Client: My target is an AraC family transcriptional regulator from Bacillales, possibly just one domain: MAIQYKLEQLNHVQLIGVLRKYESDDEMQKDIPSFWQKVNNDGVVDDLIELSNQTLSGMLGVILQKEDNHFDYFIGVPCDNSNNNDSHFNTLELSAHKYVVIDAKGKVPEAIKSIMPKIYQELLPQAKFKTIRAPMFEHYLPGNTQSNDYITEIWIPIEVQTKD

My starting nanobody is: QVQLQESGGGLVQPGGSLRLSCAASGFSLSDYNTYWVRQAPEKGLEWVSTIAAIAGSKYYADSVKGRFTVSRDNAKNTLYLQMNSLKPEDAAQYYCAKDGDNEDEKGYGYRGQGTQVTVSS

This is the structural model for those sequences.
Amino acid sequence: MAIQYKLEQLNHVQLIGVLRKYESDDEMQKDIPSFWQKVNNDGVVDDLIELSNQTLSGMLGVILQKEDNHFDYFIGVPCDNSNNNDSHFNTLELSAHKYVVIDAKGKVPEAIKSIMPKIYQELLPQAKFKTIRAPMFEHYLPGNTQSNDYITEIWIPIEVQTKD
Amino acid sequence: QVQLQESGGGLVQPGGSLRLSCAASGFSLSDYNTYWVRQAPEKGLEWVSTIAAIAGSKYYADSVKGRFTVSRDNAKNTLYLQMNSLKPEDAAQYYCAKDGDNEDEKGYGYRGQGTQVTVSS
Repeated sequence: MAIQYKLEQLNHVQLIGVLRKYESDDEMQKDIPSFWQKVNNDGVVDDLIELSNQTLSGMLGVILQKEDNHFDYFIGVPCDNSNNNDSHFNTLELSAHKYVVIDAKGKVPEAIKSIMPKIYQELLPQAKFKTIRAPMFEHYLPGNTQSNDYITEIWIPIEVQTKD
Repeated sequence: QVQLQESGGGLVQPGGSLRLSCAASGFSLSDYNTYWVRQAPEKGLEWVSTIAAIAGSKYYADSVKGRFTVSRDNAKNTLYLQMNSLKPEDAAQYYCAKDGDNEDEKGYGYRGQGTQVTVSS
């Protein structure tokens, strides 16, 4: 079956949340479940949801590629500019971009792990758009992440290709 | 002038190893998703691996997982495929490819001339 996707525009948005820094993709990928567990267990999710301006509902997990193959992972929500003085939280600016958005249906993390190779094998080589160097993110919609019907959205920044 | 040039193929016994190289010129490998694909006689192109532009995540076909490793050296603008525990079914012409910039380059159409891997029993 061909991978279903949609194209979205997201204007500049500020996120508020928490961030961890990593020296490699492998280190980041191994730590992400522990980072989410701490965020959930410490009540951080409840605090962030209260701050959300609901530009996107639920929570975002943002992958930031840095120099020298270092990475940051940011867990947060969209927020209004400069209203938040809580020293426990970081802010992150996402520039305006177009995105391809793919639904990962099913339990987290299995649904995401299943769709990601297909995106890079089947979708992107055939697409009329190309990915660009900007942060990609996972959008965790409200709901039970252990449901077979749960949807995680995968947002990959793109540029629509011209014929020239 | 955008070019991809594969090298490092050859004849190897089953269980052996080879390291393929793909030298890129005219563009930066880190700006594009890049792929290894292969073609055996009388077969179509088979996807082997991807290294993503964003995050550098690595993906592999089930038939090669645990045996092949893709990597990228940005300073040399070169993509590599380390192939271990080679099997007769791995014998093919191997190509590196990048995402195309137009419709004529879809489906791995932007690729080098390839390098031959032969596995003798």

How does it sit?

Consultant: All structures and binding outcomes here are computed, not measured. Numbering is sequential along each chain, not by an antibody scheme.

The binder's N33, T50, A52 and Y59 gather around the target's helical Y120, while its Y35, G107 and Y108 meet target P125. In CDR2, I54 rests against target M136 and P157, and A55 against target F71. CDR3 forms salt bridges to target K128 and K130.

Client: Can you tell me whether Y108L improves or worsens binding?

Consultant: It worsens predicted binding greatly. This CDR3 tyrosine lies against target P125 and hydrogen-bonds to the backbone of target Q121. Leucine has neither ring nor hydroxyl, and the mutant cannot be placed reliably.

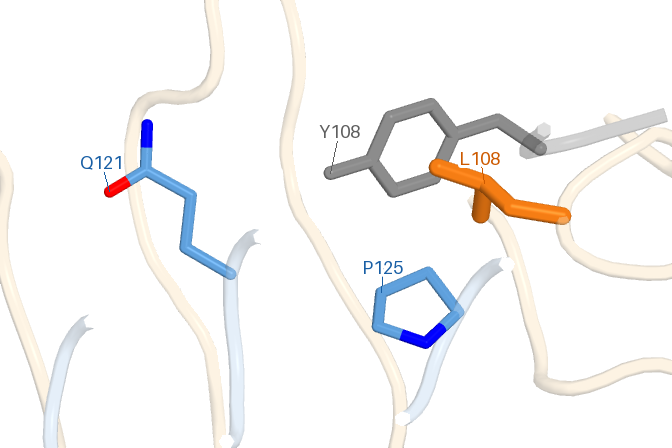
Y108L beside target Q121 and P125, with the old side chain gray, the new one orange and target residues blue. Here and below, any dashes link polar atoms that lie close in one sampled model; the text counts only contacts that most of the models share.

Client: Is G100V/D101I neutral as far as binding goes?

Consultant: No, it's predicted to be very detrimental, with no dependable pose. Both CDR3 residues hydrogen-bond through their backbones to target Q161, and D101 pairs with target K130. Losing the charge or glycine's flexibility could be responsible; the edits aren't separated.

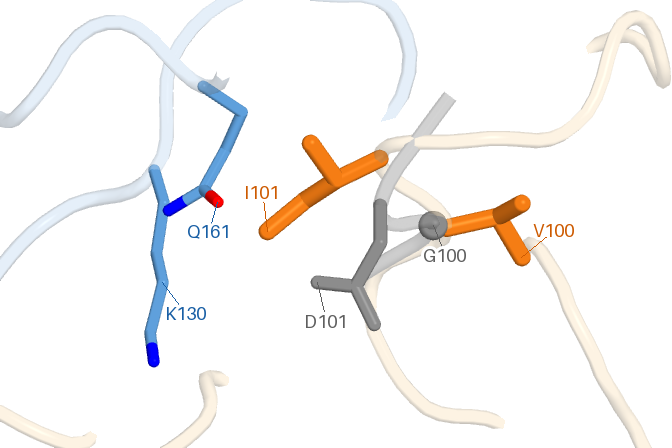
G100V/D101I with target K130 and Q161.

Client: Is Y108V something I'd regret ordering?

Consultant: Probably; modelled binding gets far worse, and the placement is uncertain. Like leucine, valine is hydrophobic, so that property alone seems insufficient beside target P125.

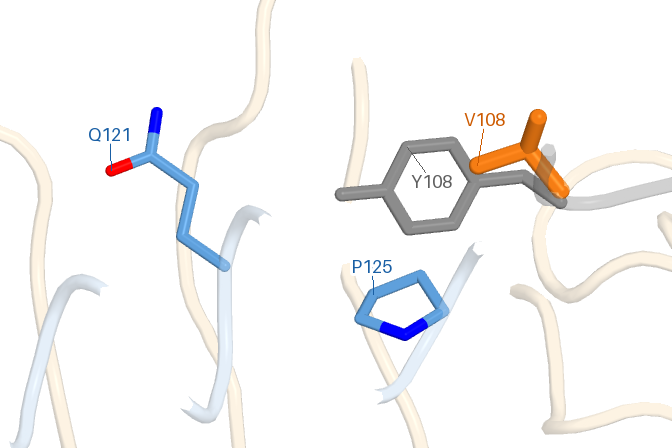
Y108V with target Q121 and P125.

Client: True or false: S30E/Y108F strengthens binding.

Consultant: True, predicted binding improves, making this the best design so far. F108 stays against target P125 without the bond to Q121, suggesting that the ring is what leucine and valine lack. In CDR1, S30's backbone hydrogen bond to target R133 gives way to a glancing contact from E30. Neither edit can be credited alone, and these contacts don't explain the gain.

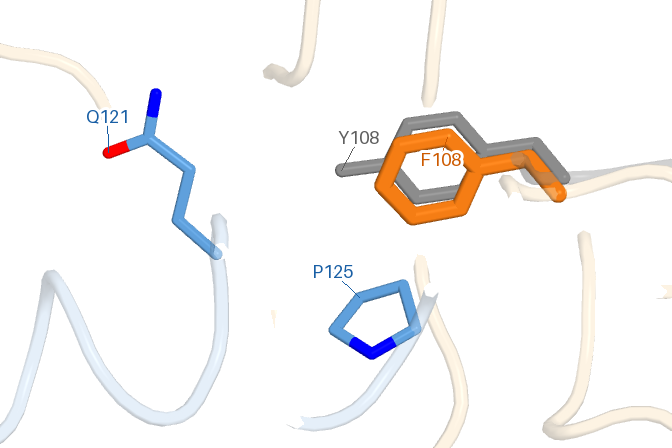
Y108F with target Q121 and P125.

Client: Does that design bind better with A52F/D99I added?

Consultant: No, far worse in the prediction, with no trustworthy pose. A52 in CDR2 sits against target Y120, and D99 in CDR3 grazes target L124 and P125. Phenylalanine may crowd Y120, though replacing the aspartate could also matter.

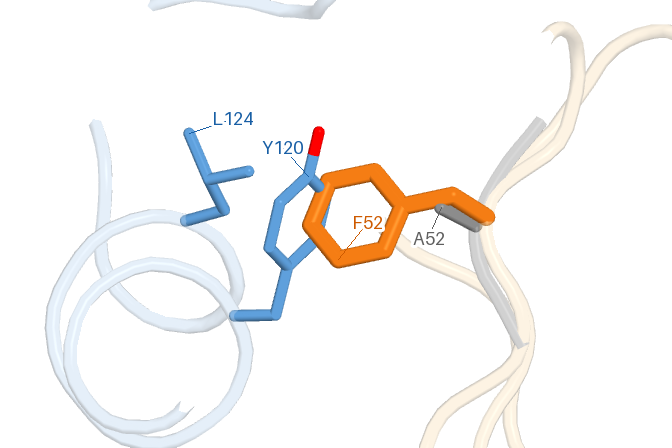
A52F laid onto the earlier design's pose, with target Y120 and L124.

Client: Does S57T improve or worsen binding?

Consultant: Neither; it's predicted to be neutral. Serine and threonine both just brush target D25 from CDR2, so the extra methyl apparently adds little. S57 stays.

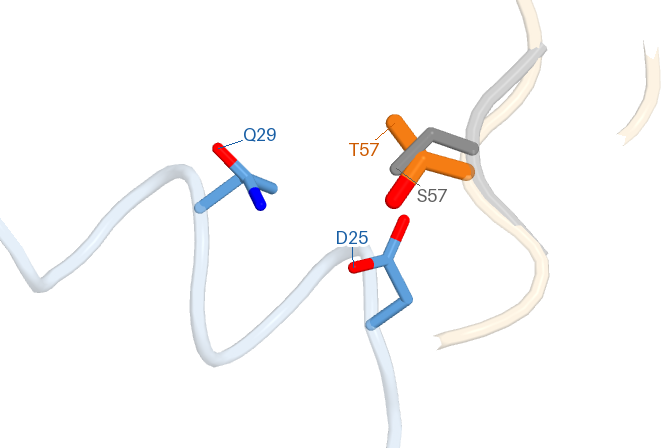
S57T with target D25 and Q29.

Client: Is Y59W/K106Y a neutral change?

Consultant: No, it's computed to be highly detrimental. In the best design so far, CDR2's Y59 covers target M116, P117 and Y120, while CDR3's K106 hydrogen-bonds to the backbone of target A127. Either bulky replacement might fit badly, but without a reliable pose I can't say which.

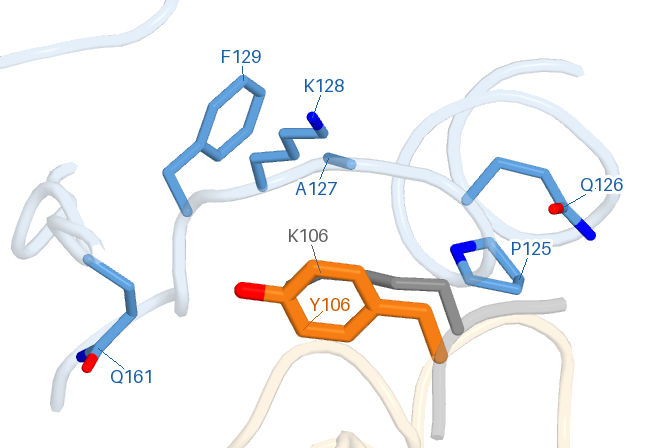
K106Y with target P125, Q126, A127, K128, F129 and Q161.

Client: Would I regret ordering N33F?

Consultant: Probably; expected binding falls steeply. N33 in CDR1 lies against target Y120 and hydrogen-bonds to target T131. Phenylalanine's side chain can't make such a bond and needs more room, which may be why no convincing pose emerges.

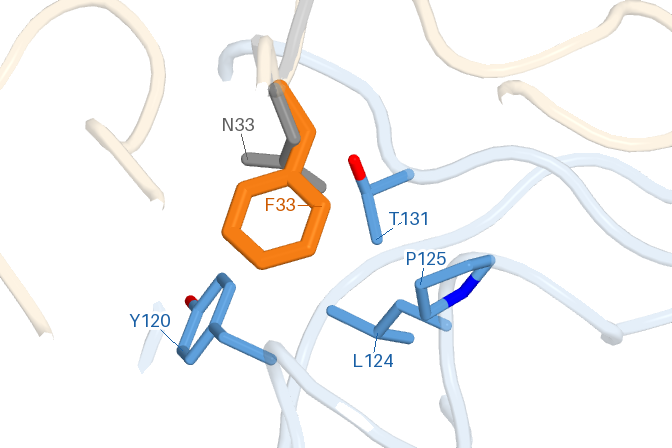
N33F laid onto the earlier design's pose, with target Y120, L124, P125 and T131.

Client: True or false: Y35I strengthens binding.

Consultant: False; predicted binding gets much weaker. Y35 in CDR1 leans on target P125, whereas the mutant has no clear placement. A branched, wholly nonpolar side chain may suit this spot poorly.

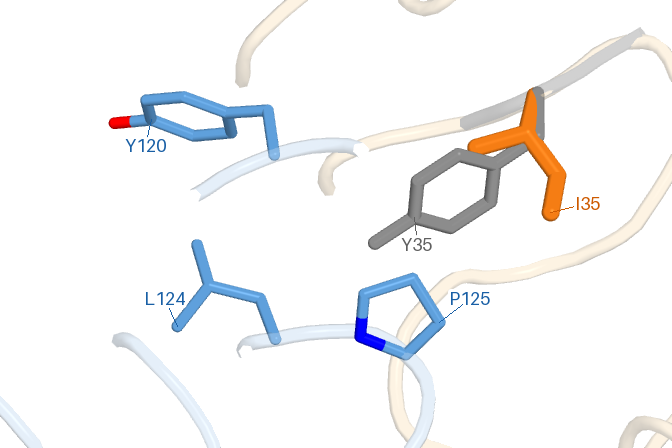
Y35I laid onto the earlier design's pose, with target Y120, L124 and P125.

Client: Does the nanobody bind better with Y59L?

Consultant: No, much worse in the model, and the pose is uncertain. Leucine probably can't reproduce tyrosine's broad, flat contact across target M116, P117 and Y120.

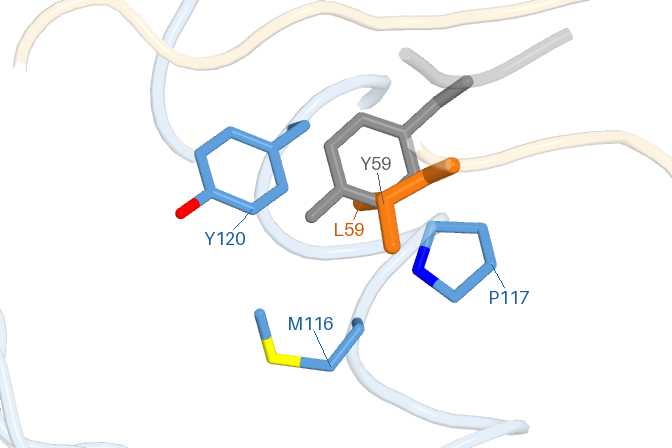
Y59L with target M116, P117 and Y120.

Client: Can you tell me whether Y35N improves or worsens binding?

Consultant: It improves predicted binding and joins S30E/Y108F in the best design so far. N35 gives up the packing against target P125 and only skims Y120. Elsewhere, binder E30 settles against target R133, while binder T50 and K106 lose their hydrogen bonds to the backbones of target Y120 and A127. That doesn't readily explain the gain. Given isoleucine's result, the position may prefer something both small and polar.

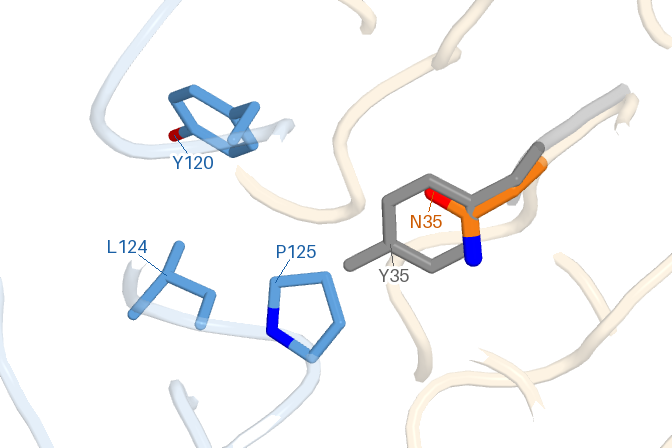
Y35N with target Y120, L124 and P125.

Client: Is A52Y neutral for binding?

Consultant: No, it's predicted to be severely detrimental, leaving no credible pose. Alanine fits closely against target Y120. Both mutants with a ring at binder position 52 fare badly, which suggests there is little room.

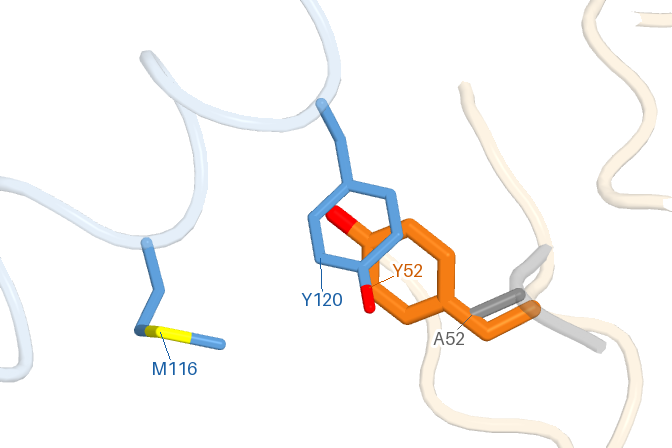
A52Y laid onto the earlier design's pose, with target M116 and Y120.

Client: Is T50I something I'd regret ordering?

Consultant: Probably; computed binding drops sharply, and the placement becomes doubtful. T50 in CDR2 still touches target Y120, but its hydrogen bond is already gone, so isoleucine's extra bulk or lack of polarity is a likelier cause.

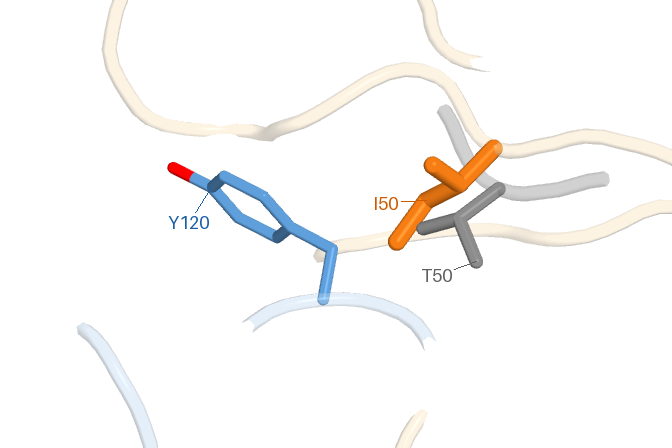
T50I with target Y120.

Client: True or false: D99F strengthens binding.

Consultant: False; modelled binding is far weaker, with no dependable pose. D99's faint contacts with target L124 and P125 don't explain so large a loss. Both mutants with a hydrophobic residue here do poorly, so aspartate may support the shape of CDR3.

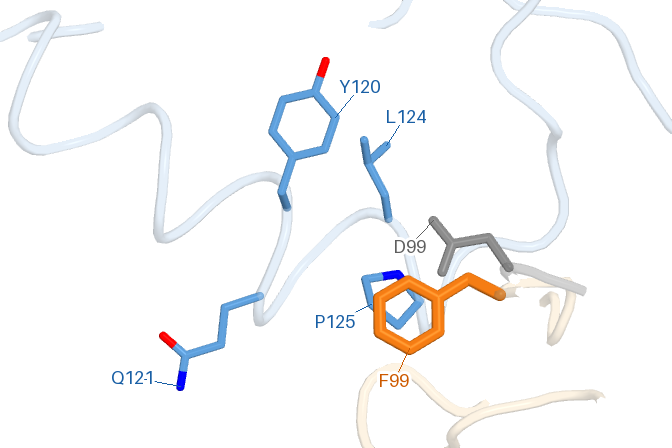
D99F laid onto the earlier design's pose, with target Y120, Q121, L124 and P125.

Client: Does the nanobody bind better with A53L?

Consultant: Yes, far better by prediction, and the edit is kept. A53 in CDR2 hardly reaches target Q65 and R133. Leucine lies along target T131, I132 and R133, and its backbone hydrogen-bonds to R133. Binder E30 loses its packing and salt bridge with that arginine, but filling this underused space apparently outweighs the cost.

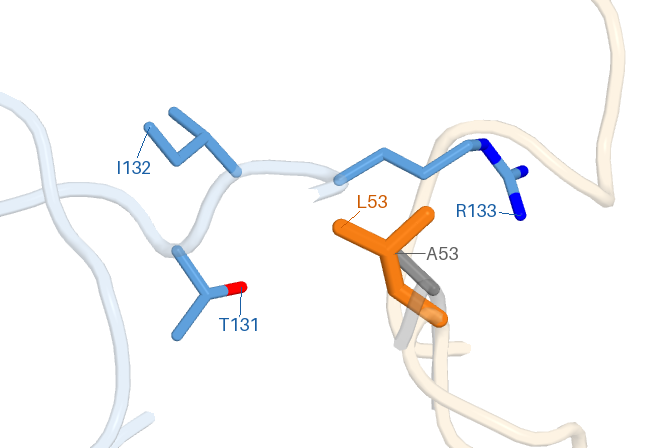
A53L with target T131, I132 and R133.

Client: Which design is best overall?

Consultant: The one carrying S30E/Y35N/A53L/Y108F. It has a confidently modelled interface and is predicted to bind far better than the start: QVQLQESGGGLVQPGGSLRLSCAASGFSLEDYNTNWVRQAPEKGLEWVSTIALIAGSKYYADSVKGRFTVSRDNAKNTLYLQMNSLKPEDAAQYYCAKDGDNEDEKGFGYRGQGTQVTVSS

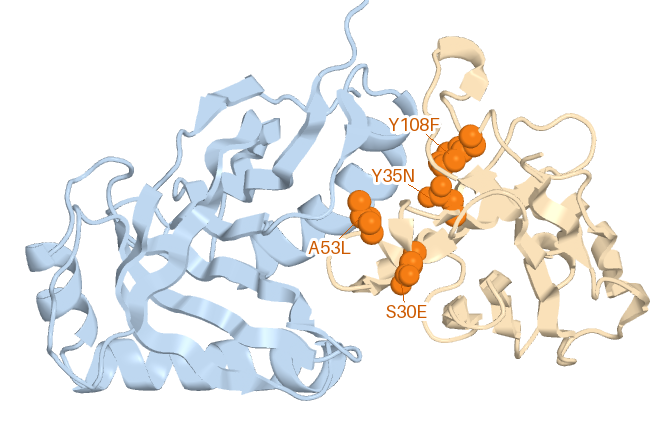
The whole final complex, with the target pale blue, the binder pale orange and side chains that differ from the start as orange spheres.

Client: So what does this target want from a binder?

Consultant: The predictions favor compact binder residues around target Y120, namely N33, T50 and A52, with Y59 spanning the helix beside them. They favor an aromatic ring at binder position 108 against target P125, with no need for a hydroxyl, a small polar asparagine at 35, and leucine at 53 along target T131 to R133.

The modelled interface also uses binder D31 and D101 in salt bridges to target R133 and K130, packing from binder W47, I54 and A55, and hydrogen bonds from binder K106 and G107 to the target's backbone, though no mutant isolates these.

The predictions argue against rings at binder positions 33 and 52, aliphatic replacements at 59 and 108, isoleucine at 35 or 50, and hydrophobic substitutions across 99 to 101.